The binder covers a surface of the target, a DUF2493 domain-containing protein from Bacillales, where the C-terminal strand runs beside a helix. The strand offers backbone hydrogen bonds, and around it lie hydrophobic side chains bordered by charged ones.

The target sequence is: MPKVVVAGSRGFKDYKTLHDRLLANLKRFPKEEIEIVSGGARGADWLGEQFAKQYGLKLTVFPANWEEHGNSAGHMRNYDMAMYSDICFCFWDGKSRGTKGMIDLAVRTKMELHLYVV

The starting design, a 67-residue minibinder, is: MKYNVFKNGKEFDMTVDQVKKFADAVESLGKEEVDKQISKLVEEGKSRLKLKFKDDGKEKEIEIKLK

Modelled complex:
């Protein structure tokens, strides 16, 4: 069962681009085997959740524990997602440090990475 | 590992190490500068893009091939 992180910049709002890229690269899997993994943030995370809803895919959300971990919460959440998942789609504005961190994690943990600098 | 360049549907073939360096280059140079260089590459009909950037004060470069 492919576990697919959808992550990216909080300002990313182009669902059409995200939709078309996910569809093209995930159609090799039966729909019922796909699990979308989200960090629960605005932007690309949210759009990934909408993609899961549109196609009835399993959705797992990894919320950051900002209250307990403060500034480290996002990275810790992203690390958990990377260890849980197989594939990562990142929609990055070229500036977001959080998204750059997710890209770095995907590379370090050897996920199948689909990077779109948007 | 796949990389898909955001502008005009252009994609580049990259190894894992190249993806990391490319992301570092985009962070250092900025998206607008990288877009400009890709656009120039396409206008000139070339298939290989060399990006020079600084990482932690050191000069680095990556060469990637347009798919």

The binder's first strand lies along target residues Leu113 to Val117, while its first helix meets the target's Trp92, Lys100, Asp104 and Val107. All structures and binding outcomes here are computational estimates, and none has been measured. Each round compares one change with the reference, the best design so far, which is initially the starting design.

The first round changes aspartate 55 to lysine in the binder's third strand, where the aspartate has no steady contact with the target. Predicted binding is unaffected. The lysine comes near the like charge of target Lys100, apparently at little cost, and the reference stands.

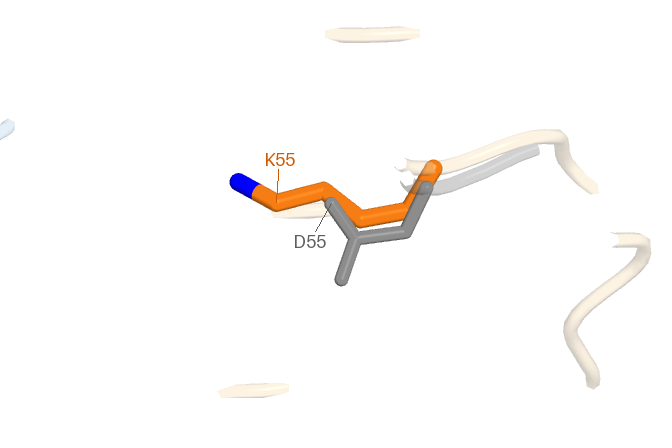
Aspartate 55 (gray) to lysine (orange), with no target residue, otherwise shown in blue, close enough to draw. In every panel, a dashed line is a polar contact in that particular model; only those that persist from model to model count as bonds in the text.

Next comes aspartate 24 to tryptophan, in the first helix. The aspartate forms a salt bridge with target Lys100 and sits near the like charge of target Asp104. The change is predicted to weaken binding. No reliable bound arrangement emerges, so it is only an inference that a large ring suits this charged patch poorly.

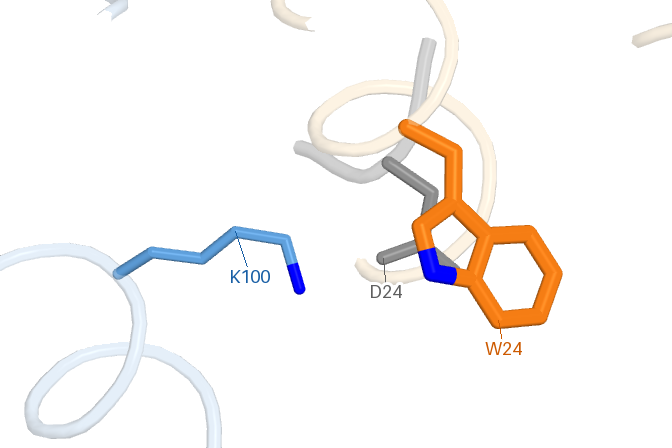
Aspartate 24 to tryptophan, beside target Lys100.

In the first strand, changing phenylalanine 6 to leucine removes a ring that rests against target Val117. The variant keeps its predicted affinity and is not carried forward. Leucine only grazes target Val118, which suggests that the ring's packing is dispensable in this design.

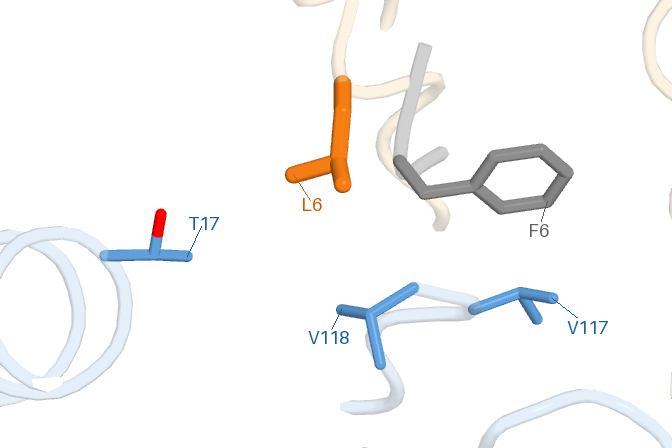
Phenylalanine 6 to leucine, with target Thr17, Val117 and Val118.

Changing aspartate 24 to asparagine removes the charge that pairs with target Lys100 while preserving the side chain's size. Computed binding is about the same, and aspartate stays. Asparagine hydrogen-bonds to that lysine, while binder Lys20 loses its salt bridge with target Asp104. A small polar partner seems sufficient at position 24.

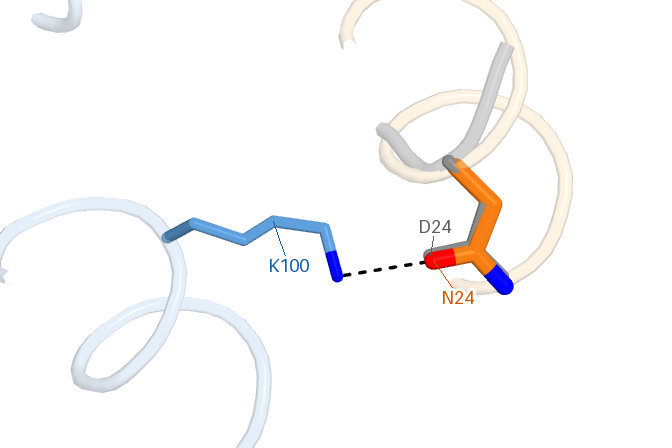
Aspartate 24 to asparagine, beside target Lys100.

At the binder's N terminus, methionine 1 to tryptophan replaces a side chain lying against target Leu113. This leaves predicted binding essentially unchanged. Tryptophan finds no steady contact, but binder Tyr3, Val5 and Phe6 gain packing along the target strand, perhaps offsetting the loss. The reference keeps methionine.

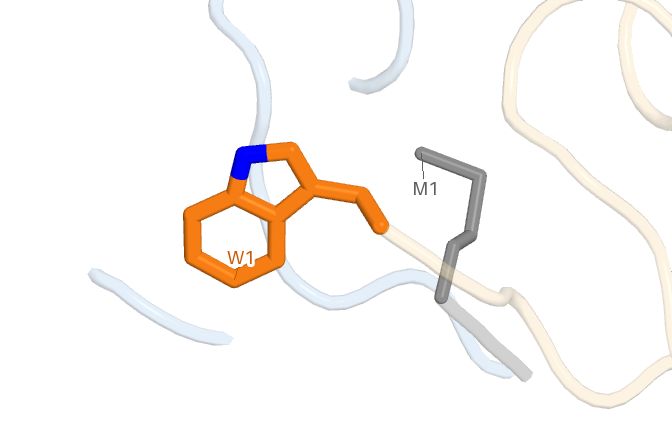
Methionine 1 to tryptophan, with the old binder laid onto the new pose and no target residue near enough to draw.

The following round changes phenylalanine 22 to tyrosine in the first helix, where the ring just brushes target Val117. The variant loses predicted affinity and cannot be placed on the target with confidence. The added hydroxyl may be unwelcome in nonpolar surroundings, though no contacts are available to show it.

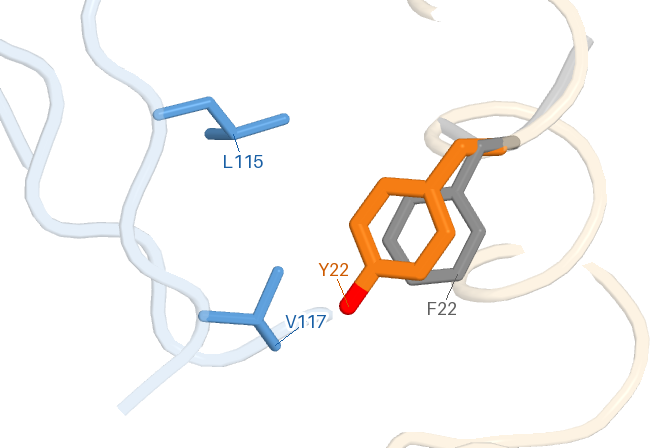
Phenylalanine 22 to tyrosine, with target Leu115 and Val117.

In the second helix, lysine 31 to phenylalanine replaces a side chain packed against target Val117 and Val118. Modelled binding suffers, and the bound position becomes uncertain. A flexible, charged residue may suit the end of the target chain better than a rigid ring does.

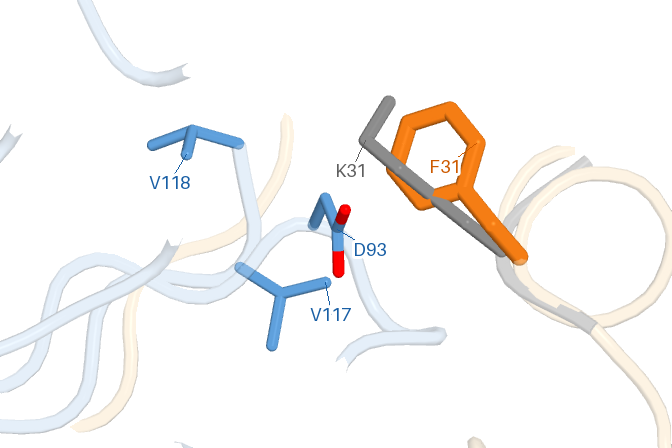
Lysine 31 to phenylalanine, with target Asp93, Val117 and Val118.

Changing phenylalanine 6 to methionine exchanges the ring on target Val117 for a flexible chain. This leaves expected binding about the same, and the reference stands. Met6 packs against target Tyr116, its backbone hydrogen-bonds to target Leu115 and Val117, and neighboring binder residues gain contacts. Additional contacts evidently need not improve a prediction.

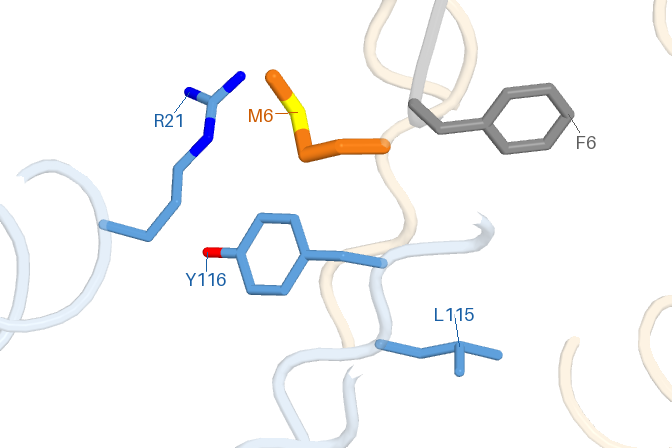
Phenylalanine 6 to methionine, with target Arg21, Leu115 and Tyr116 and the old binder laid onto the new pose.

In the first helix, valine 19 to tryptophan enlarges a residue that lightly touches target Leu113 and Leu115. The variant loses computed affinity and yields no trustworthy model of the complex. The space between this helix and the target is probably too narrow for an indole ring.

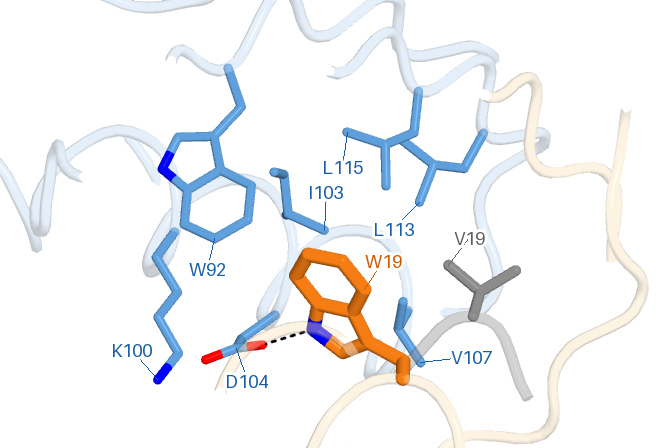
Valine 19 to tryptophan, among target residues including Ile103, Val107, Leu113 and Leu115.

In the first strand, tyrosine 3 to isoleucine replaces a ring that leans on target Val117. Predicted binding improves greatly, and this variant becomes the reference. Isoleucine itself only grazes target Leu113, but the binder shifts: its Met1 reaches target Val107 and Lys110, and its Lys2 meets target Glu112, while its first helix gives up some packing. Isoleucine branches at the beta carbon, a shape that favors strands, and may help this whole segment settle against the target.

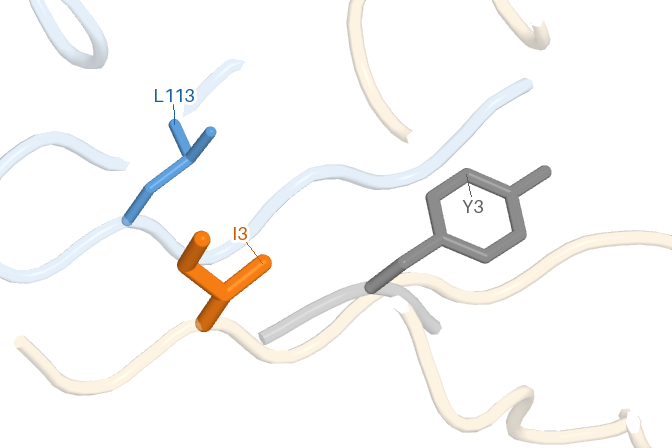
Tyrosine 3 to isoleucine, beside target Leu113, with the old binder laid onto the new pose.

Two residues along, valine 5 to tryptophan alters a side chain seated on target Leu115. The change is expected to weaken binding. Tryptophan makes only glancing contact with target Val117, and the binder's first two residues lose their packing on target Lys110 and Glu112. Despite some new contacts elsewhere, the bulk seems to disturb the strand's fit.

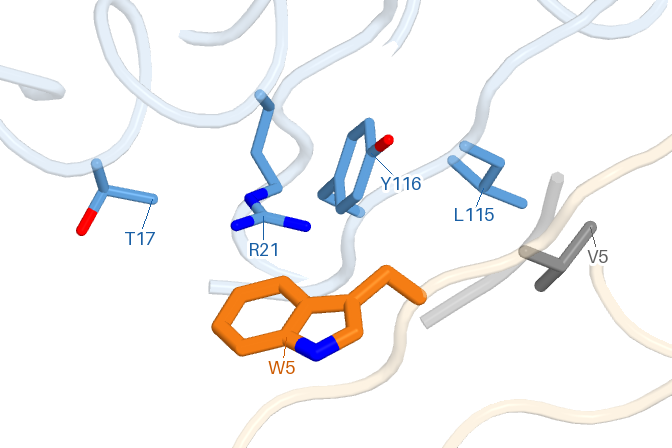
Valine 5 to tryptophan, with target Thr17, Arg21, Leu115 and Tyr116 and the old binder laid onto the new pose.

The next change is valine 26 to tryptophan, where the binder's first helix presses on target Trp92. The variant suffers a large loss of predicted affinity, with no dependable placement on the target. Valine probably fits closely against the target's ring, leaving no room for a second one.

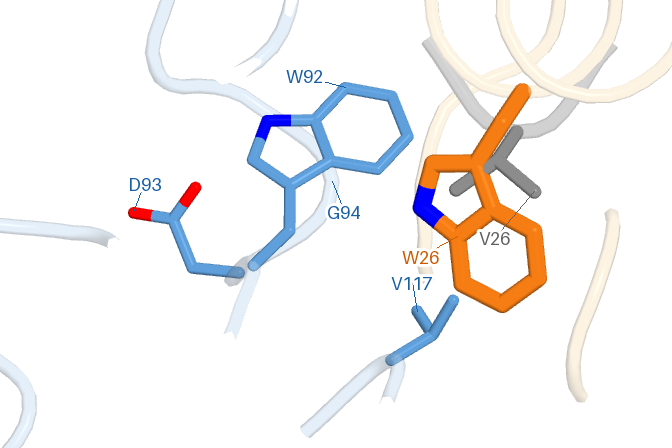
Valine 26 to tryptophan, with target Trp92, Asp93, Gly94 and Val117.

Changing isoleucine 3 to serine puts a small polar residue where the binder skims target Leu113. Computed binding suffers greatly. Serine skims the same leucine, and although some contacts appear elsewhere, binder Met1 leaves target Val107. Taken with the tyrosine result, this suggests that position 3 needs a medium-sized, nonpolar, strand-favoring residue, whose value direct contact alone does not reveal.

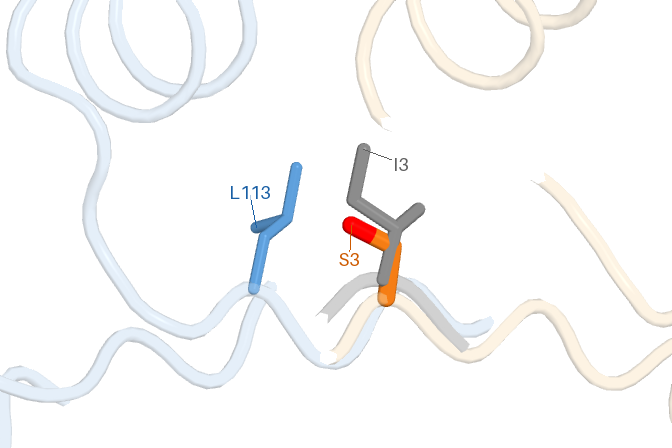
Isoleucine 3 to serine, beside target Leu113.

In the first helix, glutamate 27 to tryptophan replaces a residue that both packs against target Lys100 and forms a salt bridge with it. The change weakens modelled binding. Tryptophan spreads across target Trp92, Lys95, Arg97 and Lys100, but the salt bridge goes, and binder Met1, Val16 and Val19 lose their packing on target Val107. The broader local contact apparently cannot repay these losses.

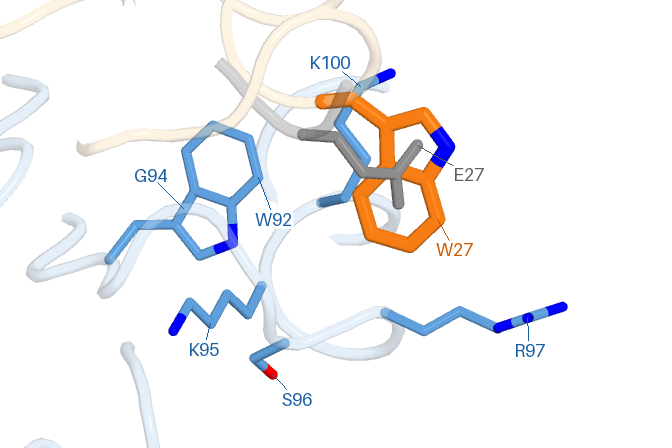
Glutamate 27 to tryptophan, with target residues including Trp92, Lys95, Arg97 and Lys100.

Earlier in that helix, valine 16 to isoleucine adds one carbon to a side chain resting on target Val107. The variant loses predicted affinity. Isoleucine keeps the contact, but the binder shifts and its Met1 parts from target Val107 and Lys110. Even a little extra bulk here may displace a neighbor.

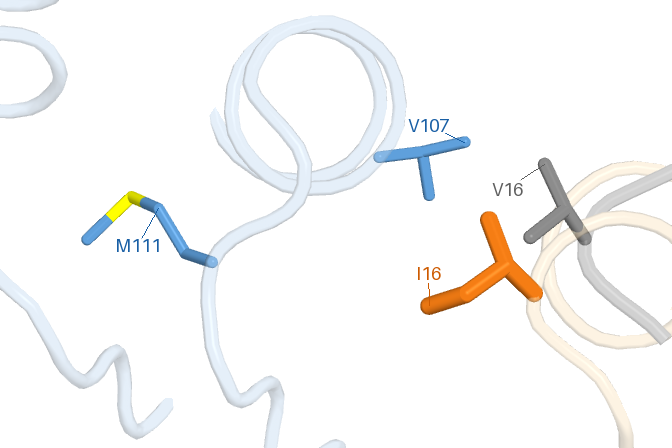
Valine 16 to isoleucine, with target Val107 and Met111.

In the loop after the first strand, asparagine 8 to phenylalanine replaces a residue that scarcely reaches target Val117. Predicted binding falls sharply. Phenylalanine finds no steady partner, and binder Asn4 loses its hydrogen bond to target His114. The contacts hardly explain so large a loss; asparagine may allow a turn that phenylalanine adopts poorly.

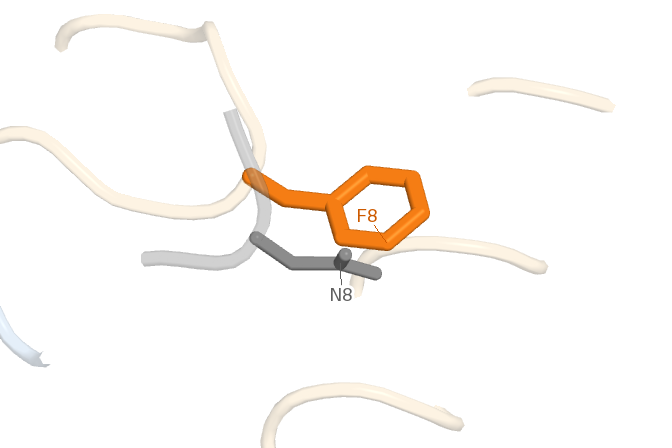
Asparagine 8 to phenylalanine, with no target residue close enough to draw.

Changing lysine 20 to leucine alters a first-helix residue that, in the reference, only brushes target Asp104. The change strengthens predicted binding and joins Ile3 in a new reference. Leucine packs against both Asp104 and Val107 of the target. It probably extends the nonpolar face of the helix at little cost, since the lysine is scarcely engaged.

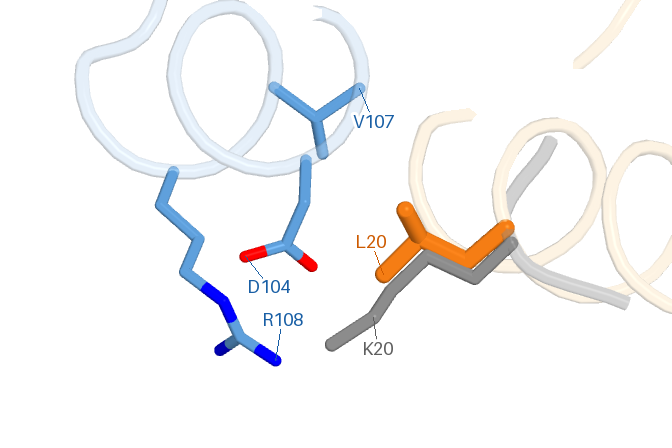
Lysine 20 to leucine, with target Asp104, Val107 and Arg108.

At the end of the first strand, lysine 7 to valine replaces a side chain lying on target Val117. The variant gains greatly in predicted affinity and becomes the reference. Valine keeps that contact, binder Phe6 reaches target Arg21, and binder Lys31 trades a hydrogen bond for packing on target Val117 and Val118. A beta-branched residue may steady the strand and so position its neighbors.

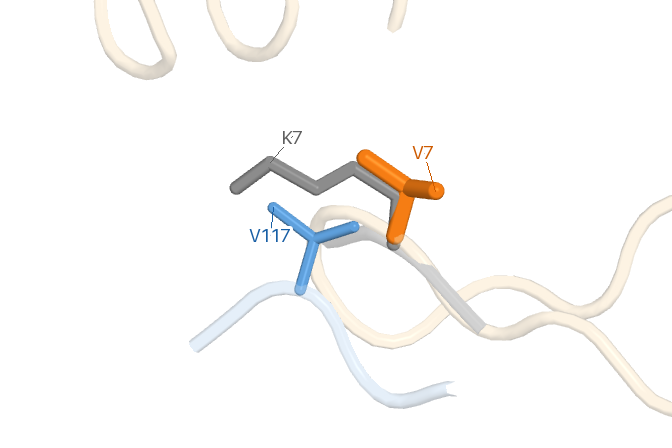
Lysine 7 to valine, beside target Val117.

Changing valine 19 to phenylalanine enlarges a first-helix residue that now sits against target Val107. Modelled binding suffers greatly. The ring touches target Ile103, Val107, Leu113 and Leu115, but binder Leu20, Ala23 and Glu27 lose packing on target Asp104, Trp92 and Lys100, respectively. It probably wedges the helix away, consistent with the result for tryptophan here.

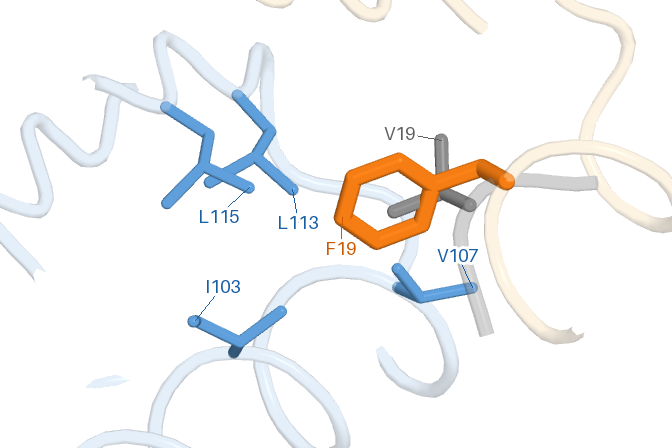
Valine 19 to phenylalanine, with target Ile103, Val107, Leu113 and Leu115.

The best design of the series combines tyrosine 3 to isoleucine, lysine 7 to valine and lysine 20 to leucine, and is predicted to bind far better than the start.

Its sequence is: MKINVFVNGKEFDMTVDQVLKFADAVESLGKEEVDKQISKLVEEGKSRLKLKFKDDGKEKEIEIKLK

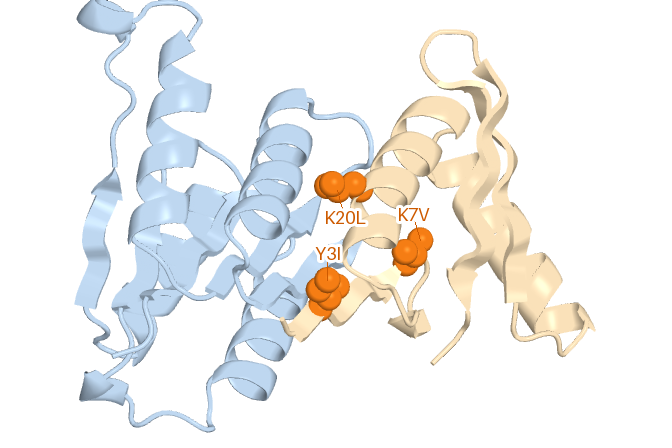
The final complex, with the target pale blue, the binder pale orange and the side chains that differ from the start as orange spheres.

Against this target, the predictions favor a binder that pairs one strand with the target's C-terminal strand and lays a helix closely alongside. Binder positions 2, 4 and 6 supply backbone hydrogen bonds to target Leu113, Leu115 and Val117. The alternating positions, 3, 5 and 7, do best with nonpolar, beta-branched side chains: isoleucine at 3 and valine at the others. Position 6 accepts phenylalanine, leucine or methionine, at least in the starting design.

On the binder's helix, the predictions favor valine at 16, 19 and 26 and leucine at 20, giving a compact nonpolar face toward target Val107 and Trp92. Target Lys100 is best met by polar partners, with glutamate at binder position 27 and aspartate or asparagine at 24. They also favor retaining the binder's Asn8, Phe22 and Lys31. The main things to avoid are serine or tyrosine at position 3 and large aromatic side chains at 5, 8, 19, 24, 26, 27 or 31. Even where such a ring touches more of the target, it can cost the rest of the interface its fit.